# Mutating a nanobody against a Volucribacter NAD(P)-binding domain-containing protein

Target, an NAD(P)-binding domain-containing protein from Volucribacter: MVAYVREQARLPLQQANLTVIEGTLQQTSHLAKALQRCTAVLCCLGTHQLRKVQFMQEHLPLLAQAMQLASVNRLILLSAFGVGQSYAKANGLAKLAYRTLVKSVYQDKALSEQALAKTDLTTTLILPTVLNLAPLSDQVMVKPLTQVASVNGLAKVGRTNVAKAMLDCVTDKQSIGQQLVVAPAEAVRYRACT

Starting nanobody, numbered sequentially along the chain: QVQLQESGGGLVQAGGSLRLSCAASGSDSRIPGMGWYRQAPGKEREFVAAIIRGIYTGYADSVKGRFTISRDNAKNTVYLQMNSLKPEDTAVYYCAVVLYDGGLEQYWGQGTQVTVSS

Predicted complex (target, then binder):
């Protein structure tokens, strides 16, 4: 596994199967060289900014450019439930937060993902609810957005479960082009079959 | 972590009024979102009202025009004025807060019982 990190990221892991490369996304050739041995990219970029956010719009095109140079086309992108088409399936408090508190962050993600759809990358979008540090649970669902009717968008889901969902997509051809909701099972209502 | 204390619940006749309060403490930053959910026996917890950044409000359709949410930013306290109460409003009312720290986070209070008699 190759971890491409900025100097500000604290990555205390030292593993024989882990290569850590320090750099920025603006270093396009450096990033492309780091990707040459990879078959997929797991993108977990994010920002703590809440206002006038353009972070994903600025950074995702740089990642896509480096991926193209390295001939790596598989992207598993960590987004968020409530971004884009998933907004309509959220509960009322979550919807209010999405259109106010995190509006700029979520618009940035939505616009960057729309621009990404115009590329030749084979992308899966991962749409978790609220992340926490809970251990891996079998009570977490991973389902295409089209198969869910509604979601409590403020329910908590463990980062470990989200990481597993992202890793599972690397070898899952059925996940290509999908938006996968990752949420505790009790937070999700499914479409009626009748 | 964030501690939430609800008050103001009780028994009231249909058509009456109650005012719920929820004070938030134990946060080292301003809490941008505060609101209320409720849960009647045998039912799912449902959204009632919220206020974000002290100015953006949202209400469930079932309470629009009867309930008013407000906030005292200095006290980190949210209020729910409940007028024209109906027996269907009988539930445990939970205070909720929403904040952002690299993602949305939500915390719940212990709840306060509201009972509306016919």
């Amino acid at each position: 596994m190759v971890a491409y990190v900025r100097e500000q990221a604290r990555l205390p892991l030292q593993q024989a199967n882990l290569t850590v490369i320090e750099g920025t996304l603006q270093q396009t050739s450096h990033l492309a060289k780091a990707l040459q041995r990879c078959t997929a990219v797991l993108c977990c970029l994010g920002t703590h900014q809440l206002r006038k956010v353009q972070f994903m719009q600025e950074h995702l095109p740089l990642l896509a450019q480096a991926m193209q140079l390295a001939s790596v086309n598989r992207l598993i992108l960590l987004s968020a439930f409530g971004v884009g088409q998933s907004y309509a399936k959220a509960n009322g408090l979550a919807k209010l937060a999405y259109r106010t508190l995190v509006k700029s962050v979520y618009q940035d993600k939505a616009l960057s993902e729309q621009a990404l759809a115009k590329t030749d990358l084979t992308t899966t979008l991962i749409l978790p609810t609220v992340l926490n540090l809970a251990p891996l649970s079998d009570q977490v669902m991973v389902k295409p957005l089209t198969q869910v009717a509604s979601v409590n968008g403020l329910a908590k889901v463990g980062r470990t479960n989200v990481a597993k969902a992202m890793l599972d997509c690397v070898t899952d051809k059925q996940s290509i082009g999908q938006q996968l909701v990752v949420a505790p099972a009790e937070a999700v209502r499914y479409r009626a079959c009748t | 972590q964030v501690q939430l204390q609800e008050s103001g619940g009780g028994l009231v006749q249909a058509g009456g009024s109650l005012r719920l309060s929820c004070a938030a403490s134990g946060s080292d930053s301003r809490i941008p979102g505060m609101g209320w959910y409720r849960q009647a026996p045998g039912k799912e917890r449902e959204f009632v009202a919220a206020i974000i950044r002290g100015i953006y409000t949202g209400y469930a359709d079932s309470v629009k025009g009867r309930f008013t949410i407000s906030r005292d930013n200095a006290k980190n306290t949210v209020y729910l004025q409940m007028n024209s109460l109906k027996p269907e409003d009988t539930a445990v009312y939970y205070c909720a807060v929403v904040l952002y720290d690299g993602g949305l986070e939500q915390y719940w209070g212990q709840g306060t019982q509201v009972t509306v008699s016919s």

None of these nanobodies has been made or assayed, so all structures and binding effects are computed predictions.

## A50W

Ala50, in the nanobody's CDR2, only grazes the target's Leu93 and Leu96. Replacing it with tryptophan is predicted to be deleterious, and the starting design stays. The mutant cannot be placed reliably on the target, probably because the gap beside these helical leucines is too small for an indole ring.

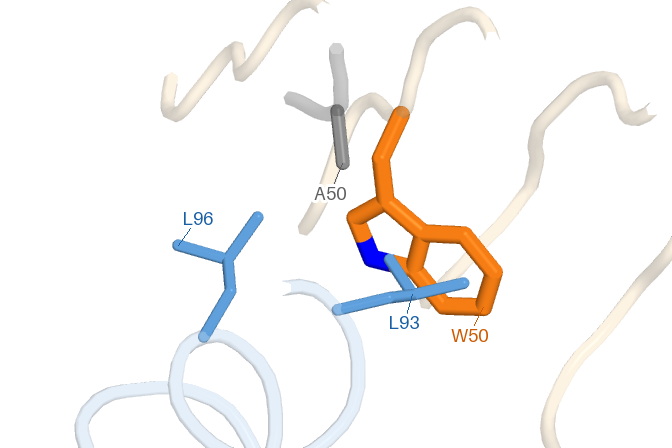
A50W beside the target's Leu93 and Leu96, with the old side chain gray, the new one orange and target residues blue. Only one of the repeated predictions is pictured each time, with dashes for its possible hydrogen bonds; only those that persist from model to model count as bonds in the text.

## V98I

Val98 in CDR3 rests against the target's Leu93. The mutation to isoleucine is predicted to be neutral and is not kept. Isoleucine makes the same contact, so its extra carbon seems to fit without finding a new partner.

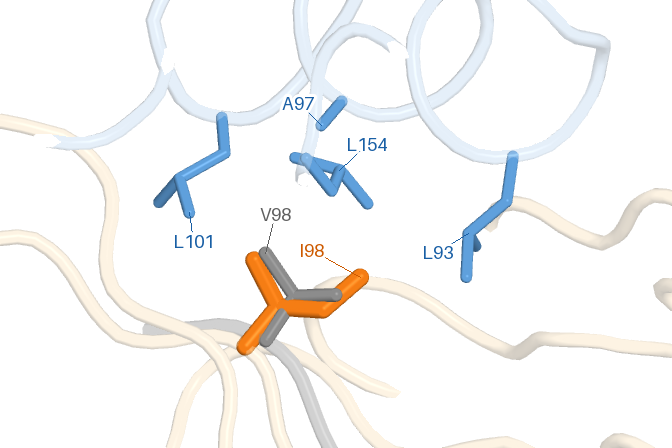
V98I with the target's Leu93, Ala97, Leu101 and Leu154.

## R53G, V98A, L99Y and L104F

The nanobody's Arg53 lies against target Leu101 and hydrogen-bonds to its backbone, close to the like-charged target Arg51. Val98 touches target Leu93, Leu99 brushes target Leu101, and Leu104 contacts target Ala97, Tyr98, Val102 and Leu154.

Together, the mutations are predicted to be deleterious and are dropped. No dependable complex emerges. Trimming two contacting side chains while enlarging two others may spoil the fit, but the blame cannot be divided.

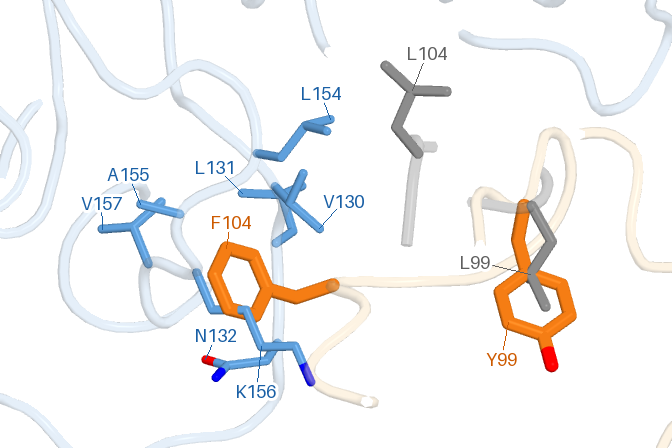
L104F and L99Y overlaid on the earlier design's pose, with target residues including Val130, Leu154 and Lys156.

## I52Y, R53H, Y56P and E105I

In CDR2, Ile52 touches the target's Leu96 and Ala97, Arg53 its Leu101, and Tyr56 its Thr100. Glu105 in CDR3 just reaches target Val130.

This set is also predicted to be deleterious, so the starting design remains. The binding mode becomes uncertain. Tyrosine could crowd the target helix and proline could distort CDR2, though neither is tested alone.

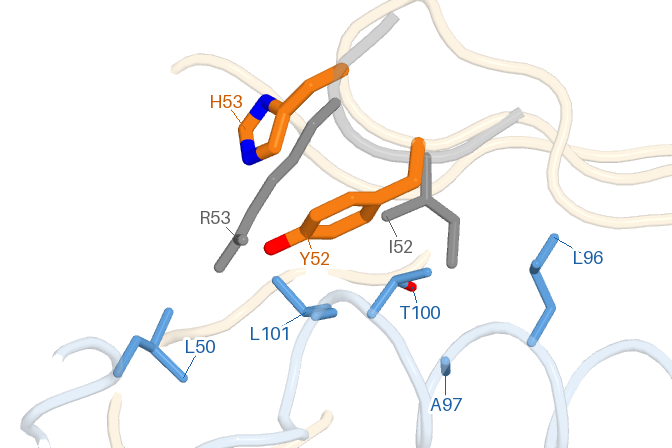
I52Y and R53H overlaid on the earlier design's pose, near the target's Leu96, Ala97, Thr100 and Leu101.

## I52V

Here the nanobody's Ile52, which sits against target Leu96 and Ala97, loses one carbon. The change is predicted to be strongly beneficial, and this mutant becomes the best design so far.

Val52 keeps the Leu96 contact and gives up Ala97, while the nanobody's framework Tyr37 gains a hydrogen bond to the backbone of target Leu93. A smaller side chain that is still hydrophobic may let the nanobody settle more comfortably against the helix.

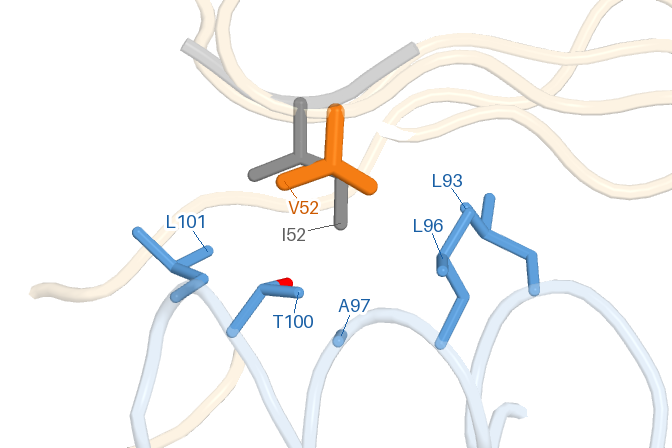
I52V with the target's Leu93, Leu96, Ala97, Thr100 and Leu101.

## T57V, L99F, Y100W and G102N

The nanobody's Thr57 and Leu99 lightly touch target Leu96 and Leu101, respectively. Its Tyr100 hydrogen-bonds to the backbone of target Thr47 and contacts His48, Leu50 and Val102, while its Gly102 makes a backbone hydrogen bond to that same His48.

The combination is predicted to be neutral and is not carried forward. Val57 and Phe99 remain marginal. Trp100 bonds to the target's His48 backbone and touches its Leu50, Val102 and Val105. Asn102 both touches and hydrogen-bonds to target His48, while framework Phe47 loses target Leu93. The gains and losses may simply cancel.

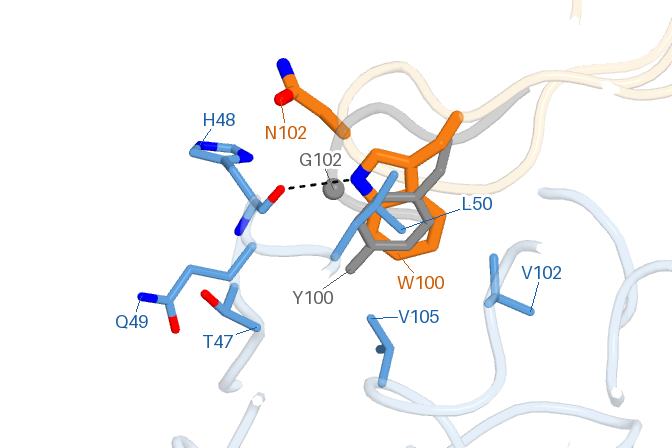
Y100W and G102N with the target's Thr47, His48, Leu50, Val102 and Val105.

## E105S

Glu105 in CDR3 makes only a glancing contact with target Val130. Serine here is predicted to be strongly deleterious, so glutamate stays. The mutant has no convincing placement on the target, a result that the loss of so faint a contact does not explain.

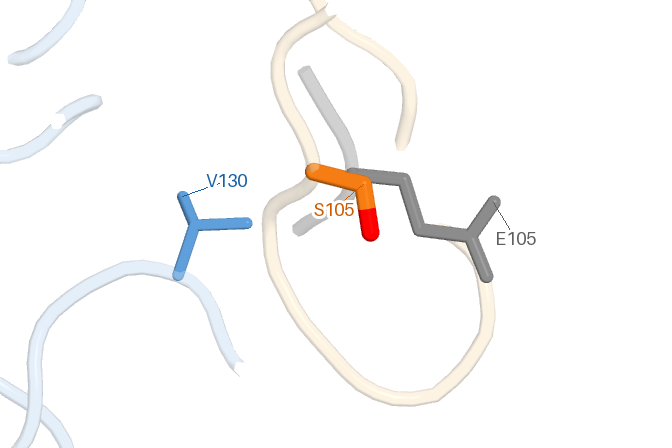
E105S overlaid on the earlier design's pose, beside the target's Val130.

## Y100L

The nanobody's Tyr100 bonds to the backbone of target Thr47 and lies against His48, Leu50 and Val102. Swapping it for leucine is predicted to be neutral, and tyrosine is retained.

Leu100 only skims the target's Leu50, Leu101 and Val102. The hydrogen bonds from nanobody Arg53 and Gly102 disappear, as does the contact of Phe47 with target Leu93. In exchange, Val52 reaches target Leu101, Leu104 reaches target Ala97, and Glu105 forms a salt bridge with target Lys156. The interface appears able to compensate for the missing ring.

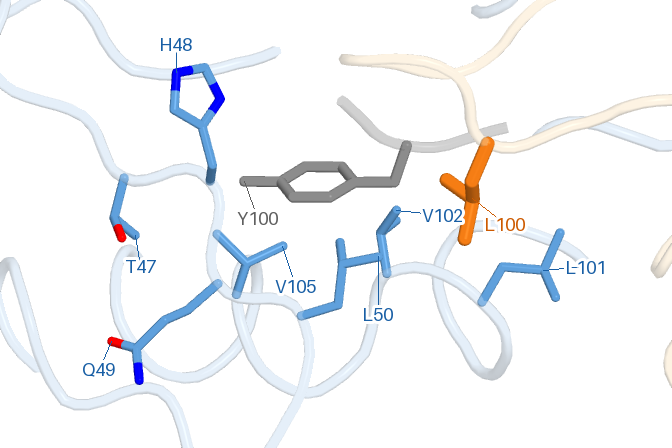
Y100L with the target's Thr47, His48, Leu50, Leu101 and Val102.

## P32Y

Pro32 in CDR1 leans on the target's Leu101. Putting tyrosine there is predicted to be strongly deleterious, and the mutation is discarded. No reliable complex is modelled, perhaps because a broad, rigid ring cannot fit between CDR1 and the target helix.

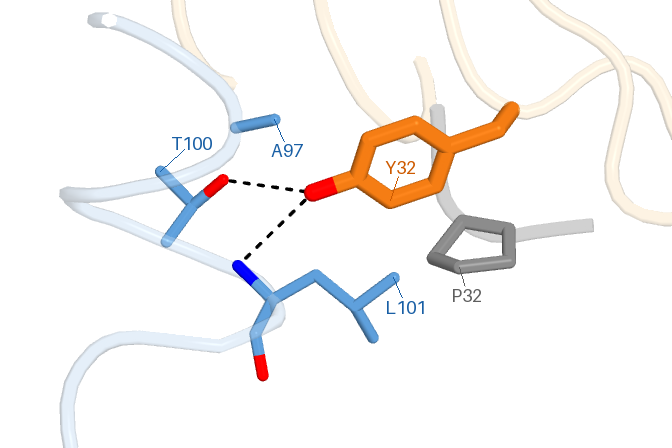
P32Y with the target's Ala97, Thr100 and Leu101.

## P32K, R53L, G58D and E105R

The nanobody's Pro32 touches target Leu101, and Arg53 hydrogen-bonds to that leucine's backbone. Gly58 and Glu105 have only faint contacts, with target Leu96 and Val130 respectively.

This group is predicted to be beneficial, and all four mutations join I52V in the best design so far. Lys32 and Leu53 both lie against target Leu101, Asp58 forms a salt bridge with target Arg99, and Arg105 still only grazes target Val130. Nonpolar cover for the leucine and a new charge pair are plausible reasons, but no single mutation can be credited.

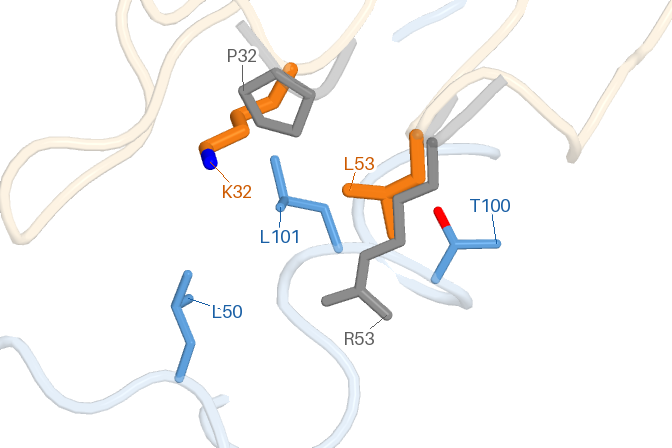
R53L and P32K with the target's Leu50, Thr100 and Leu101.

## Q106V

Gln106 in CDR3 touches the target's Leu154 and makes a backbone hydrogen bond to its Lys156. Valine is predicted to be strongly beneficial and is added to the best design so far.

Val106 keeps both interactions and also contacts target Val130. Elsewhere, the nanobody's Tyr37 reaches target Leu154 as Val98 lets go of it, Leu53 gains target Thr100, and Tyr100 gains target Val105. Valine probably suits the greasy Val130 and Leu154 patch better than an amide does, and its liking for an extended backbone may support the bond to Lys156.

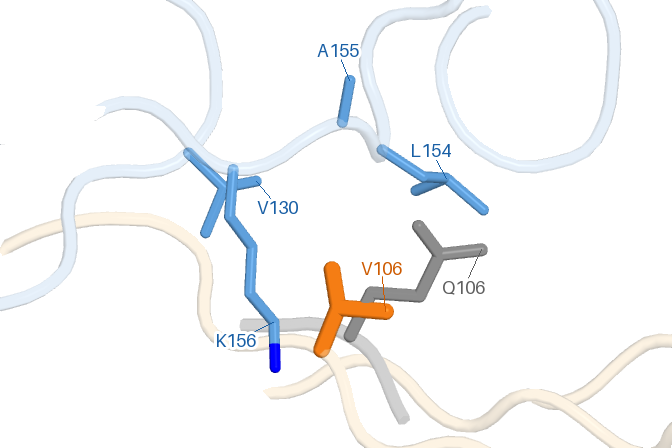
Q106V with the target's Val130, Leu154, Ala155 and Lys156.

## Y56L, T57S, A96Y and V106T

The nanobody's Tyr56 rests on target Thr100, while Thr57 and Ala96 brush target Leu96 and Leu93, respectively. Val106 contacts target Val130 and Leu154 and bonds through its backbone to Lys156.

The mutant is set aside, as these changes are predicted to be strongly deleterious. Its position on the target is unresolved. Tyr96 may crowd target Leu93, and Thr106 brings a hydroxyl to a nonpolar patch, but their effects cannot be separated from the rest.

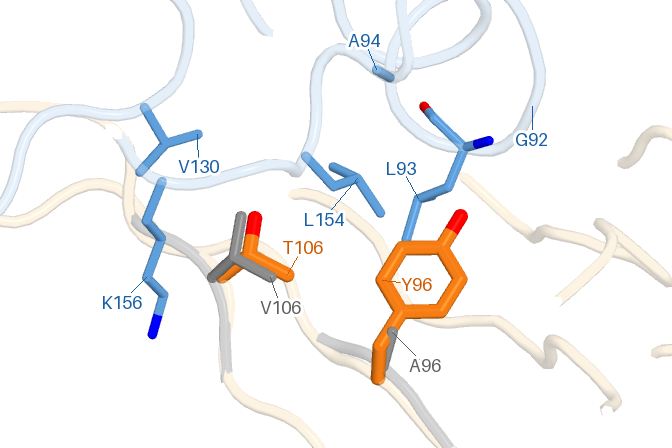
V106T and A96Y overlaid on the earlier design's pose, near the target's Leu93, Val130, Leu154 and Lys156.

## G35Y

Gly35, at the end of CDR1, is just within reach of target Leu93. Tyrosine in its place is predicted to be strongly deleterious, so glycine stays. No trustworthy binding mode is found. As at nanobody position 50, a small residue probably leaves room that the target's Leu93 needs.

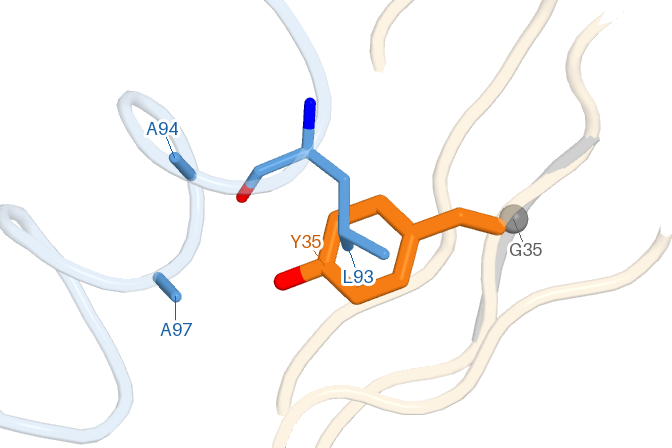
G35Y with the target's Leu93, Ala94 and Ala97.

## Y56F

Tyr56 in CDR2 lies against target Thr100. Removing its hydroxyl is predicted to be neutral, and the best design so far is unchanged. Phe56 keeps the contact, suggesting that the hydroxyl contributes little. The nanobody's Arg105 also moves away from the like-charged target Arg159, with no clear benefit.

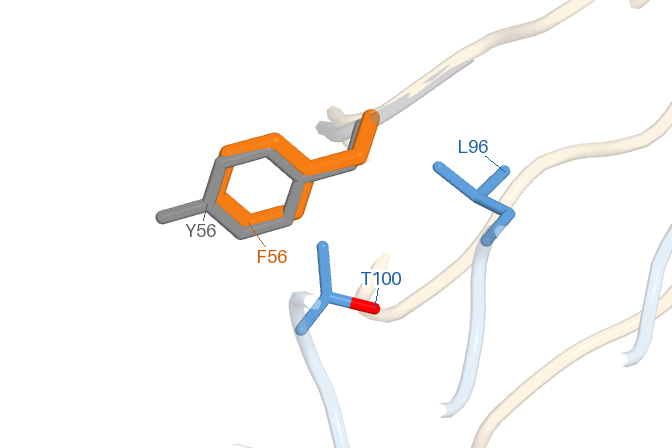
Y56F with the target's Leu96 and Thr100.

## A50M, V52Q, D58Y and Y100F

At this stage, the nanobody's Ala50 contacts target Leu93, Val52 contacts target Leu96 and Leu101, and Asp58 pairs with target Arg99. Tyr100 bonds to the target's Thr47 backbone and touches its His48, Leu50, Val102 and Val105.

Changing all four is predicted to be strongly deleterious, and none is kept. The complex cannot be modelled with confidence. Extra bulk near target Leu93, a polar group among leucines and the removal of the salt-bridging aspartate could each contribute.

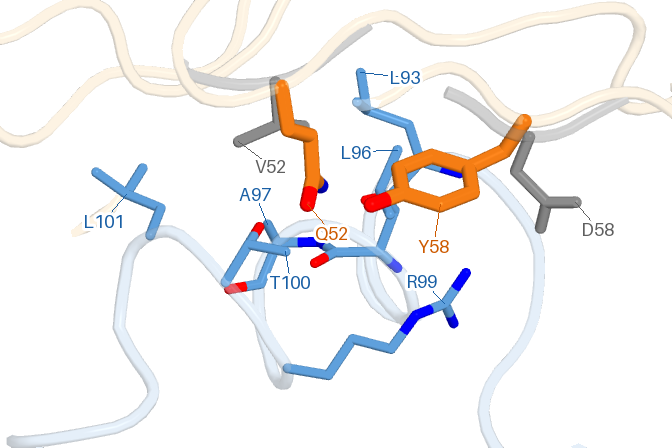
V52Q and D58Y overlaid on the earlier design's pose, near the target's Leu96, Arg99 and Leu101.

## K32P, L53R, D58G and V106Q

These mutations restore four starting residues. Beforehand, Lys32 touches target Leu101, Leu53 touches target Thr100 and Leu101, and Asp58 pairs with target Arg99. Val106 covers target Val130 and Leu154 and bonds to Lys156.

The reversion is predicted to be strongly deleterious and is not adopted. Pro32 still touches target Leu101, and Arg53 hydrogen-bonds to the target backbone at Thr100 and Leu101. However, the salt bridge is gone and Gln106 retains only target Leu154. The nanobody's Tyr37 and Trp108 lose that leucine, and Val52 loses target Leu101. The new hydrogen bonds apparently cannot make up for these losses.

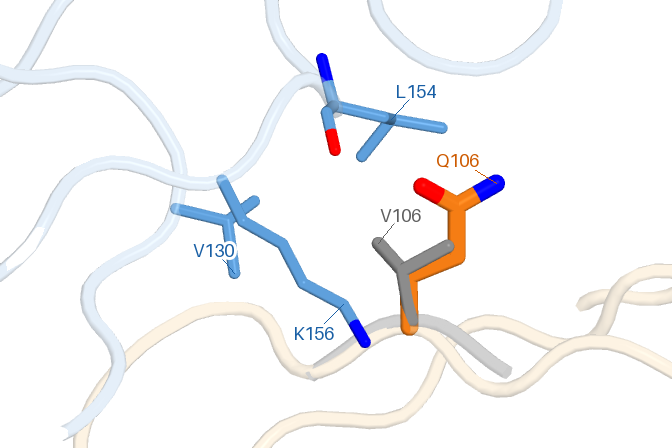
V106Q with the target's Val130, Leu154 and Lys156.

## L104G

Leu104 in CDR3 nestles against the target's Tyr98 and Val102. Deleting its side chain is predicted to be strongly deleterious, so leucine remains. The mutant finds no well-defined placement, likely because glycine leaves a hydrophobic gap and loosens the loop.

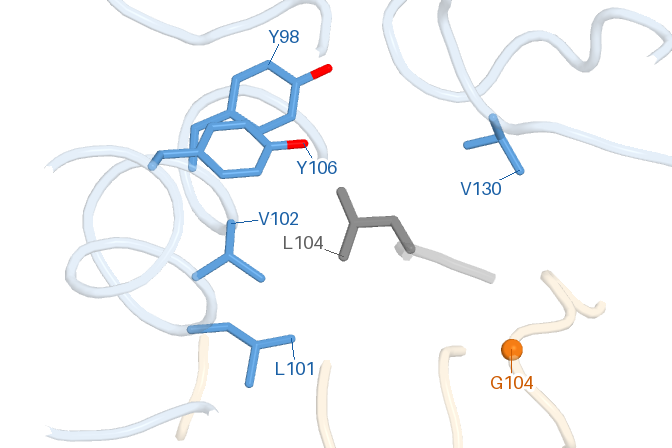
L104G overlaid on the earlier design's pose, near the target's Tyr98, Leu101 and Val102.

## V106E

The nanobody's Val106 contacts target Val130 and Leu154, with a backbone hydrogen bond to Lys156. Glutamate here is predicted to be deleterious, and valine is kept.

Glu106 touches target Leu154 and Lys156 but forms no salt bridge, and it loses both Val130 and the backbone bond. The nanobody's Val98 gains target Leu154 and Asp101 gains a backbone bond to target His48, while Phe47, Val52 and Tyr100 each shed a hydrophobic contact. This site seems to prefer a nonpolar side chain despite the nearby lysine.

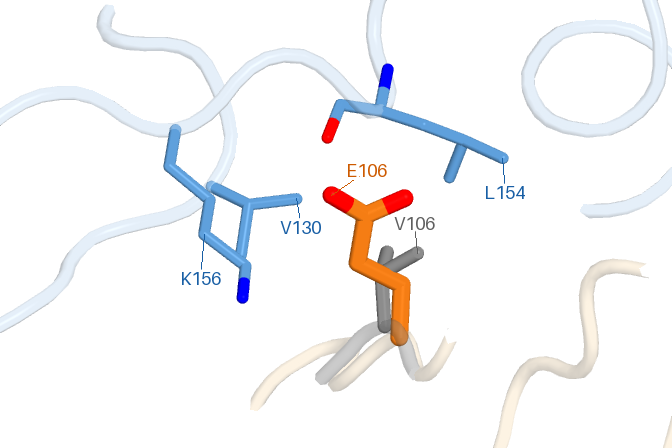
V106E with the target's Val130, Leu154 and Lys156.

## What the predictions favor for this target

The best design overall carries P32K, I52V, R53L, G58D, E105R and Q106V. It has a confidently modelled interface and is predicted to bind far better than the start.

Final nanobody: QVQLQESGGGLVQAGGSLRLSCAASGSDSRIKGMGWYRQAPGKEREFVAAIVLGIYTDYADSVKGRFTISRDNAKNTVYLQMNSLKPEDTAVYYCAVVLYDGGLRVYWGQGTQVTVSS

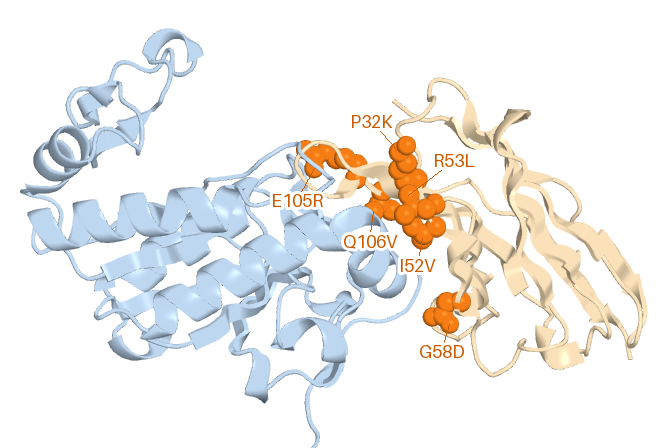
The whole final complex, with the target pale blue, the nanobody pale orange and side chains that differ from the start as orange spheres.

The predictions favor closely fitted hydrophobic side chains against the target's helical surface from Leu93 to Val102 and its Val130 and Leu154 patch. On the nanobody, the clearest gains come from valine at 52 and 106, and Leu104 appears important. Lys32 and Leu53 cover target Leu101, while Asp58 pairs with target Arg99, although these are favored only as part of a group. Framework Tyr37, Phe47 and Trp108 add nonpolar contacts, and Glu44 pairs with target Arg189, but none is tested by mutation.

There is predicted latitude on the nanobody for isoleucine at 98, phenylalanine at 56 and leucine at 100. The predictions argue against large aromatics at 32, 35 and 50, glycine at 104, serine at 105, and glutamine or glutamate at 106. A light contact does not imply spare room, least of all around the target's Leu93.